Side-chain changes in a minibinder against a DUF2789 domain-containing protein

The target is a DUF2789 domain-containing protein, possibly a single domain of it: MHIENHSITSLFEQLGIGDSEEDINRFINRFAPIPSAVELHEAHCWNQSQAAFLKQAKEEDADWAEVVDQLNVMLRQA

The starting design is a minibinder of 70 residues: SKEEQKEALKELNKALIEIFGAVYETLEELKEASDSEELKEAFEKAQKSLVRLMIKTAKIIRSAIRRLEQ

Modelled complex:
């Protein structure tokens, strides 16, 4: 398997959430969809450090920004 | 072994994530308790630096794990 430094799996690992396919799917099913008026980092499913990481990584790191955008799409699909 | 080294790096990353989260929360509490805008700005700058360190540390550890898998 080719393991990339910046993927949904690595993002969930960095957020301190379970990063298996099953863990990720369970998280998405539990919290999706977030309201369209709510920014991803403002959703209530994150603690303060998780929200800060999502916001700052998107703003400051192009590779993480791409993955954060993927997570945003996943969490807005029911 | 490579498997033992990989597991140690995963445990280190998990511990660092927990530490970074705790430090971030402490800085937030200090910011909220502060009466000074200068101090609030200093705590916010510290939080931004902390998150930047989290980003860099994650890259270093994941790169080390990738090298062990090759």
């Amino acid at each position: 398997m080719h393991i990339e430094n910046h993927s949904i799996t690595s993002l969930f690992e960095q957020l301190g959430i379970g990063d298996s396919e099953e863990d990720i799917n369970r998280f998405i099913n539990r919290f999706a969809p977030i309201p369209s008026a709510v920014e991803l980092h403002e959703a209530h499913c994150w603690n303060q450090s998780q929200a800060a990481f999502l916001k700052q990584a998107k703003e400051e790191d192009a590779d993480w920004a791409e993955v954060v955008d993927q997570l945003n799409v996943m969490l807005r699909q029911a | 072994s490579k498997e033992e080294q990989k597991e140690a790096l995963k445990e280190l990353n998990k511990a660092l994530i927990e530490i970074f989260g705790a430090v971030y929360e402490t800085l937030e509490e200090l910011k909220e308790a502060s009466d000074s805008e200068e101090l609030k700005e200093a705590f916010e700058k510290a939080q931004k630096s902390l998150v930047r360190l989290m980003i860099k540390t994650a890259k270093i550890i994941r790169s080390a794990i990738r090298r062990l898998e090759q």

The site is mostly helical and joins two stretches of the target, one around S10 and Q14 and the other from Q48 to D61. The binder's first helix sets I17 against target Q14, Y24 against target Q48, S49 and A52, and E28 against target Q48. Its second helix gathers V51, M54 and I55 around target F53, while R52 and K59 form salt bridges to target E60 and D61, respectively.

All structures and binding changes here are computed from predicted interfaces rather than measured. Each variant is made from the running best, initially the starting design, and is compared with it.

1. K48N changes a lysine on the binder's second helix whose backbone forms a hydrogen bond to target Q56. With this change, predicted binding suffers. The asparagine keeps the backbone bond, so the contacts do not explain the loss. Lysine's positive charge may be useful against this acidic target. The starting design remains the running best.

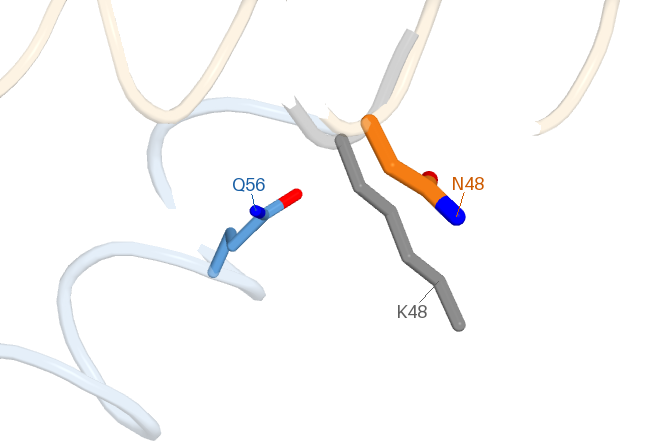
Binder change K48N beside target Q56, with the old side chain in gray, the new one in orange and the target in blue. Here and below, any dashes link polar atoms that lie close in one sampled model; the text follows the consensus of the predictions, so the two can differ.

2. E32K reverses the charge of a first-helix glutamate that has no steady contact with the target. The variant's affinity is predicted to stay about level with the running best. The lysine finds no lasting partner either, which suggests that charge matters little at this position. The change is not kept.

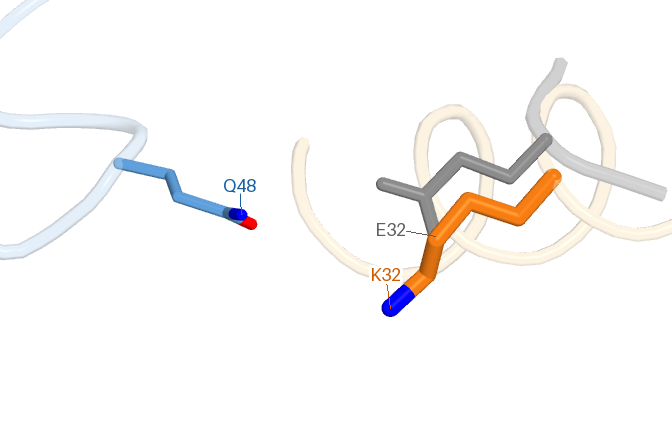
Binder change E32K, shown with target Q48.

3. E25Y puts an aromatic ring in place of another first-helix glutamate with no steady target contact. Where E25Y is made, the binder's predicted affinity falls steeply. The variant cannot be placed on the target with confidence, so there are no new contacts to read. One possibility is that a bulky ring next to binder Y24 crowds the edge of the interface. E25 stays.

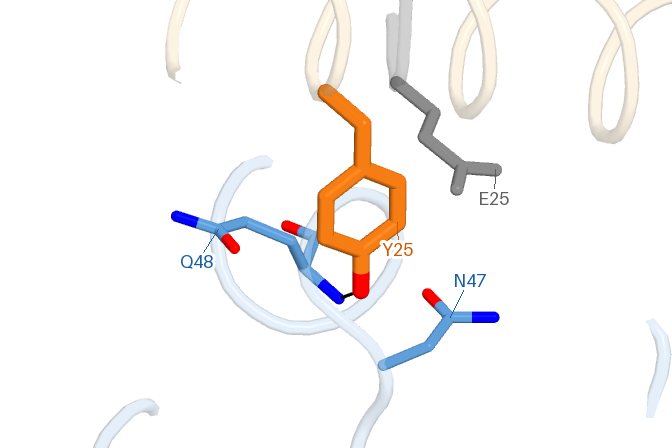
Binder change E25Y, shown with target N47 and Q48.

4. E69V replaces a glutamate near the end of the binder's second helix, where it makes no consistent contact with the target. The model estimates that E69V leaves binding essentially unchanged. The valine also stays clear of the target, so its hydrophobic surface probably has nothing to cover. The running best stands.

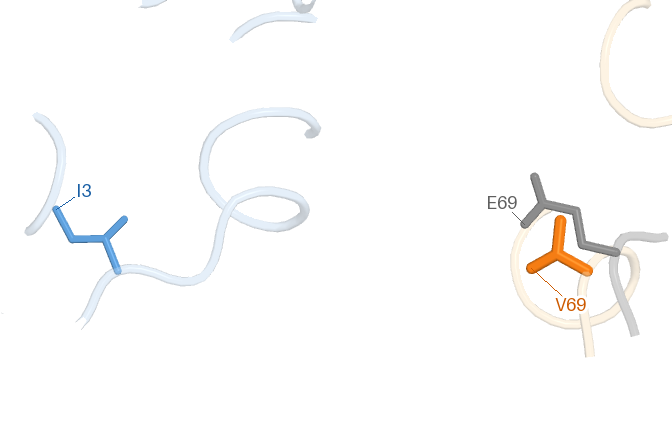
Binder change E69V, shown with target I3.

5. E28D shortens by one carbon the first-helix side chain that rests against target Q48. The change is predicted to spare affinity for the target without improving it. The aspartate still touches Q48 and adds a hydrogen bond to it. An exposed hydrogen bond often gains little because it replaces bonds to water, which may be the case here. E28 is retained.

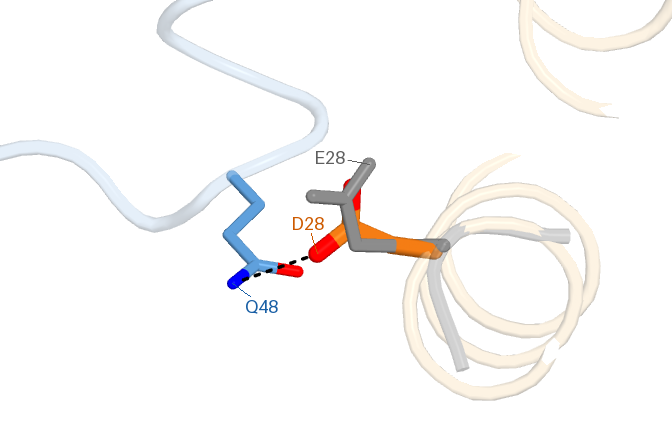
Binder change E28D beside target Q48.

6. I55Y alters a second-helix isoleucine that fits against target F53, A57 and D61. In this binder, I55Y greatly reduces predicted binding. No reliable bound arrangement emerges. The likely reason is that a space suited to a compact, branched hydrocarbon cannot take a long, rigid ring with a polar tip. I55 stays.

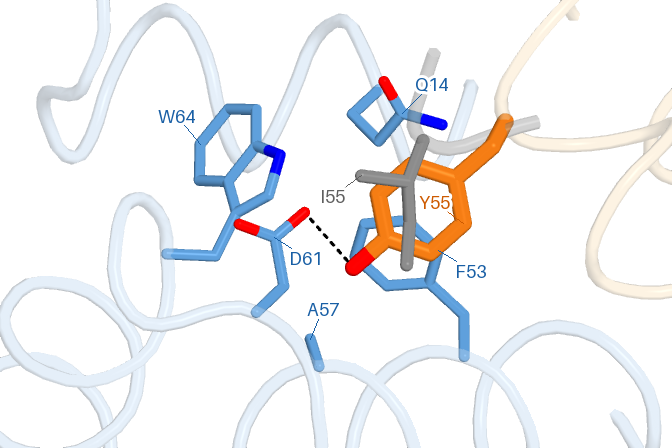
Binder change I55Y among target Q14, F53, A57, D61 and W64.

7. V51Q exchanges a second-helix valine, in contact with target A52, F53 and Q56, for glutamine. Modelled binding suffers badly with this change, and the binder's position on the target becomes uncertain. Glutamine is longer and more polar than valine, so it probably either crowds this largely hydrophobic patch or buries an amide without a partner. The change is dropped.

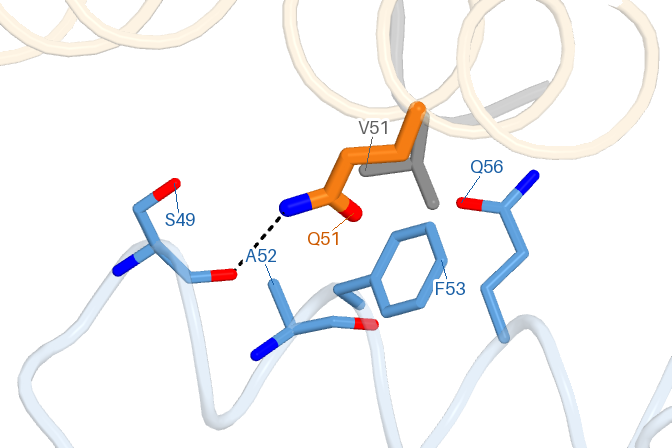
Binder change V51Q among target S49, A52, F53 and Q56.

8. E25T returns to binder position 25, where the glutamate has no regular partner on the target. This variant's affinity is expected to remain close to that of the running best. Threonine makes no steady contact either. Read alongside E25Y, this suggests that the negative charge is dispensable and that the tyrosine's bulk or shape is the difficulty. The running best is unchanged.

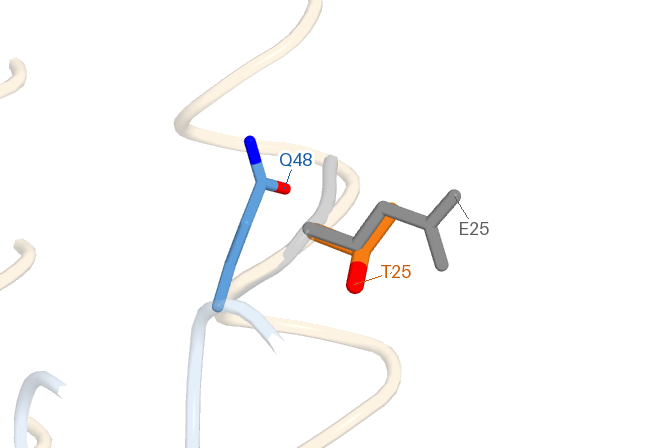
Binder change E25T, shown with target Q48.

9. Y24N substitutes a small amide for the first-helix tyrosine that lies across target Q48, S49 and A52. Where Y24N is made, computed affinity drops sharply. The model no longer settles on a trustworthy complex. The ring's broad face probably anchors the first helix, and asparagine would be too small to cover the same surface. Y24 stays.

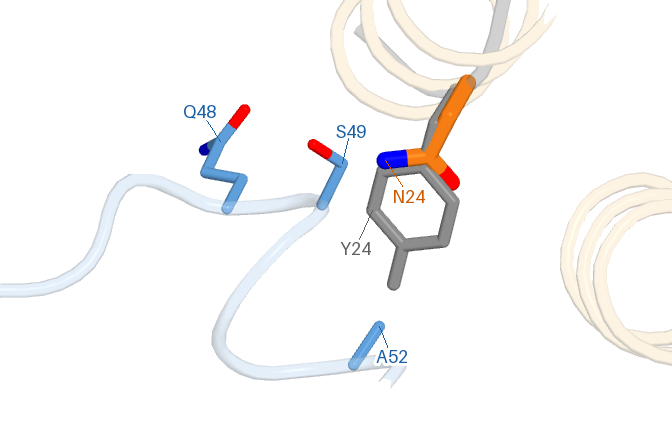
Binder change Y24N with target Q48, S49 and A52, the variant laid onto the earlier design's pose.

10. M54W replaces a second-helix methionine that touches target F53. The model estimates that M54W boosts binding. The tryptophan keeps the contact with F53 and also reaches target S49. Its large, flat indole probably fills the space beside the phenylalanine more fully than a slender, flexible methionine can. This variant becomes the running best.

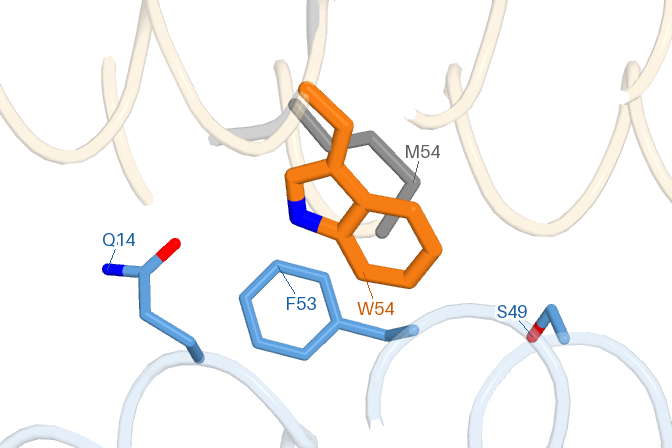
Binder change M54W among target Q14, S49 and F53.

11. E32T changes a first-helix glutamate that, in the design carrying W54, only grazes target Q48. The change is predicted to leave affinity for the target about where it is. The threonine has no steady contact, and elsewhere binder R62 loses its contact with target S10, at no evident cost. As with E32K, position 32 appears to be peripheral. The change is not carried forward.

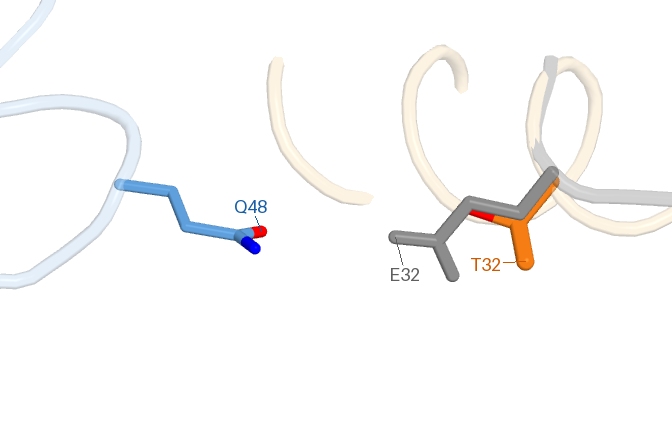
Binder change E32T, shown with target Q48.

12. A58S adds a hydroxyl to the second-helix alanine that sits against target Q14. In this binder, A58S boosts predicted binding. The serine stays against Q14 and forms a hydrogen bond to target W64. It seems small enough to fit where alanine does while offering a partner to a nearby polar group. The running best now carries M54W/A58S.

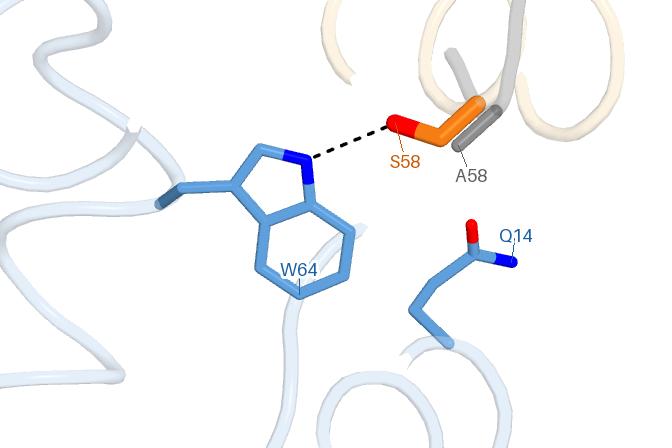
Binder change A58S beside target Q14 and W64.

13. Y24S puts serine in place of the binder tyrosine, which still covers target Q48, S49 and A52. Predicted binding suffers heavily with this change. The serine only brushes S49 and A52, and the hydrogen bond from binder S58 to target W64 disappears. A hydroxyl alone seems unable to stand in for the ring, whose removal may also shift how the second helix sits. Y24 is retained.

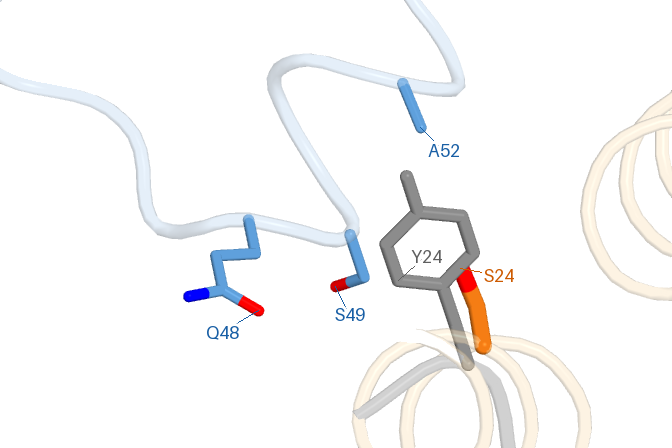
Binder change Y24S beside target Q48, S49 and A52.

14. K48M swaps the binder lysine whose backbone bonds to target Q56 for an uncharged side chain of similar length. The variant's predicted affinity sinks far below the running best. The backbone bond survives, but binder S58 loses its hydrogen bond to target W64. Both asparagine and methionine remove a positive charge, so longer-range attraction to the target is a plausible role for K48, although the local contacts do not show it. The lysine stays.

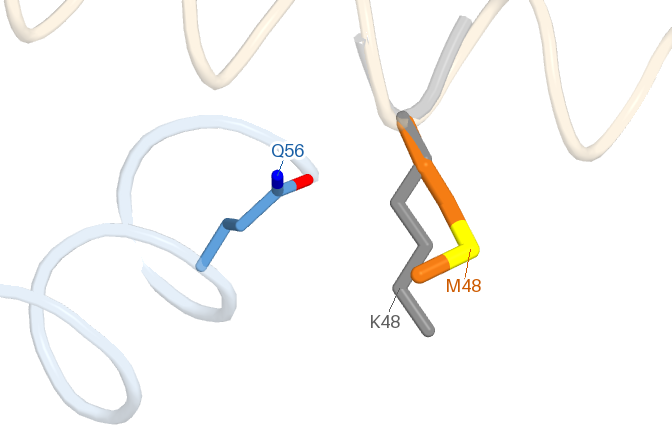
Binder change K48M beside target Q56.

15. Y24T tries a small, branched side chain in place of the binder ring that spans target Q48, S49 and A52. Where Y24T is made, modelled affinity declines. The threonine touches only S49. Binder K59 gains a contact with target H6, but binder N13 loses its hydrogen bond to target Q14, and binder S58 loses hold of both target Q14 and W64. Each smaller residue tried here points to the same inference, that this surface needs the breadth of the ring. The change is set aside.

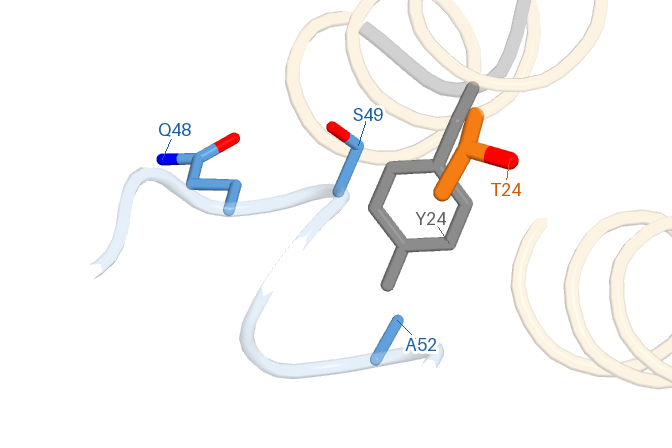
Binder change Y24T beside target Q48, S49 and A52.

16. W54M restores methionine where the binder's tryptophan meets target S49 and F53, this time with S58 present. The model estimates that W54M diminishes binding. The methionine makes only glancing contact with target Q14 and F53, and its neighbours adjust. Binder V51 trades target A52 for F53, binder I55 loses target Q56, and a hydrogen bond to target Q14 is lost from binder N13 and gained by binder S58. The comparison supports the idea that the indole's bulk helps with either alanine or serine at position 58. W54 stays.

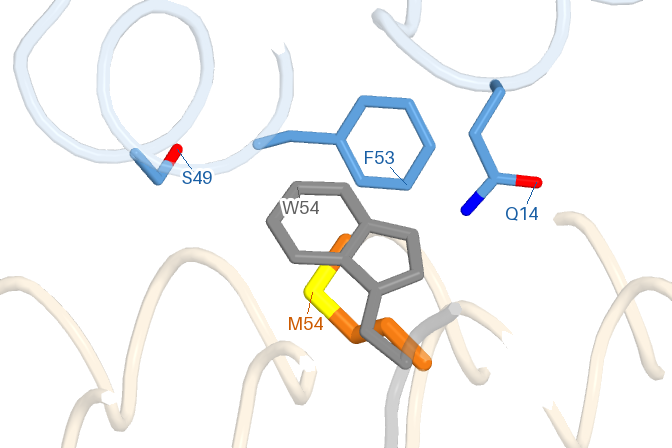
Binder change W54M among target Q14, S49 and F53.

17. E69I changes the glutamate near the binder's C-terminus, which in the running best rests against target I3. The change is expected to have little effect on affinity for the target. The isoleucine does not hold that contact or make another. Together with E69V, this suggests that the end of the helix contributes little. The running best keeps E69.

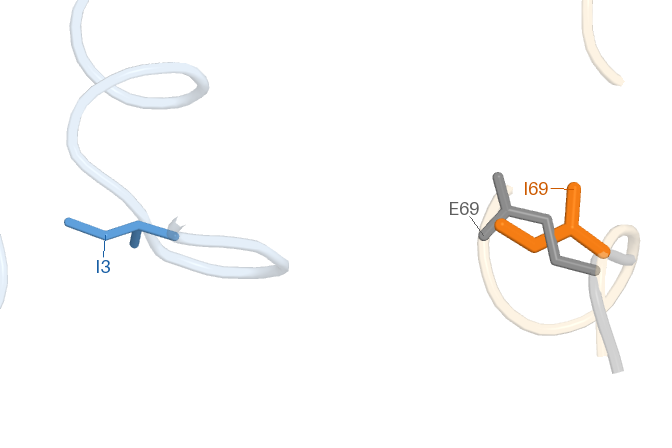
Binder change E69I, shown with target I3.

18. E25Y is now made in the M54W/A58S design, where the binder's glutamate lightly skims target N47, Q48 and S49. In this binder, E25Y strongly reduces computed binding. Once again no dependable complex is predicted, so contacts cannot establish the cause. The same result in two backgrounds fits the idea that this rim has no room for a large ring. The change is dropped.

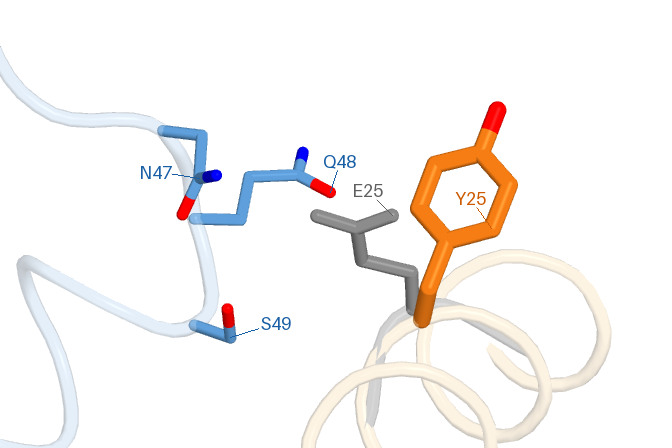
Binder change E25Y with target N47, Q48 and S49, the variant laid onto the earlier design's pose.

19. R62Y replaces a second-helix arginine that touches target S10 and forms a salt bridge with target E13. With R62Y, predicted binding improves. The tyrosine lies against target S10, E13, Q14 and W64, and makes hydrogen bonds to E13, Q14 and the backbone of S10. Binder W54 also gains a hydrogen bond to target Q14. A rigid ring with a polar tip appears to suit this partly polar surface well enough to outweigh the lost salt bridge. The change is kept.

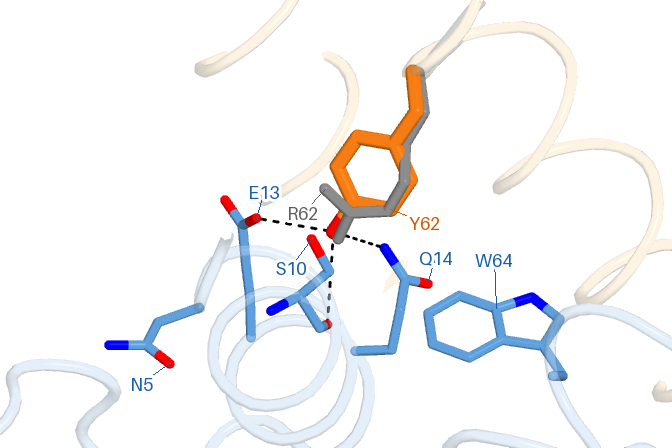
Binder change R62Y among target N5, S10, E13, Q14 and W64.

The best design overall carries M54W/A58S/R62Y, has a confidently modelled interface and is predicted to bind far better than the start: SKEEQKEALKELNKALIEIFGAVYETLEELKEASDSEELKEAFEKAQKSLVRLWIKTSKIIYSAIRRLEQ

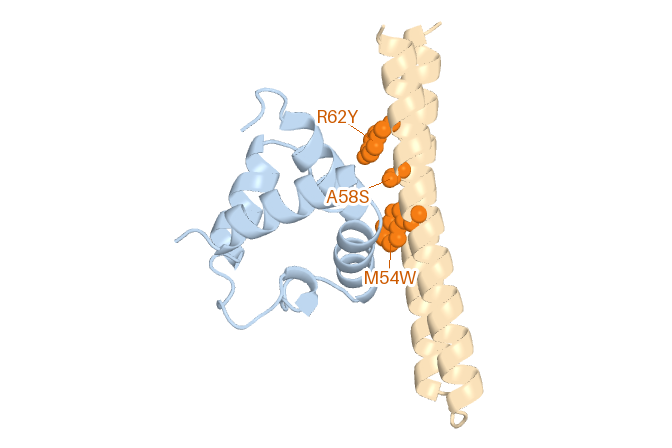
The whole final complex, with the target in pale blue, the binder in pale orange and the side chains that differ from the start as orange spheres.

For this target, the predictions favor a closely fitted hydrophobic centre around target F53, with compact, branched side chains at binder positions 51 and 55 and a large tryptophan at 54. They also favor a tyrosine on each side of that centre. Binder Y24 covers target Q48, S49 and A52, and binder Y62 combines packing with hydrogen bonds around target S10, E13 and Q14. At binder position 58, a small serine that can bond to target W64 is preferred to alanine.

Around these positions, the predictions favor keeping lysine at binder position 48, possibly for its charge. The final model also has salt bridges from binder R52 to target E60 and from binder K59 to target D61 and D63, with binder N13 and I17 against target Q14, although no variant tests those residues. Binder positions 28, 32 and 69 tolerate the changes tried but gain nothing from them.

The changes to avoid, according to the predictions, are a small polar residue at binder position 24, glutamine at 51, a return to methionine at 54, neutral replacements for K48, and tyrosine at 25 or 55. An added ring appears to help only where the target offers both room for it and a surface to lie against.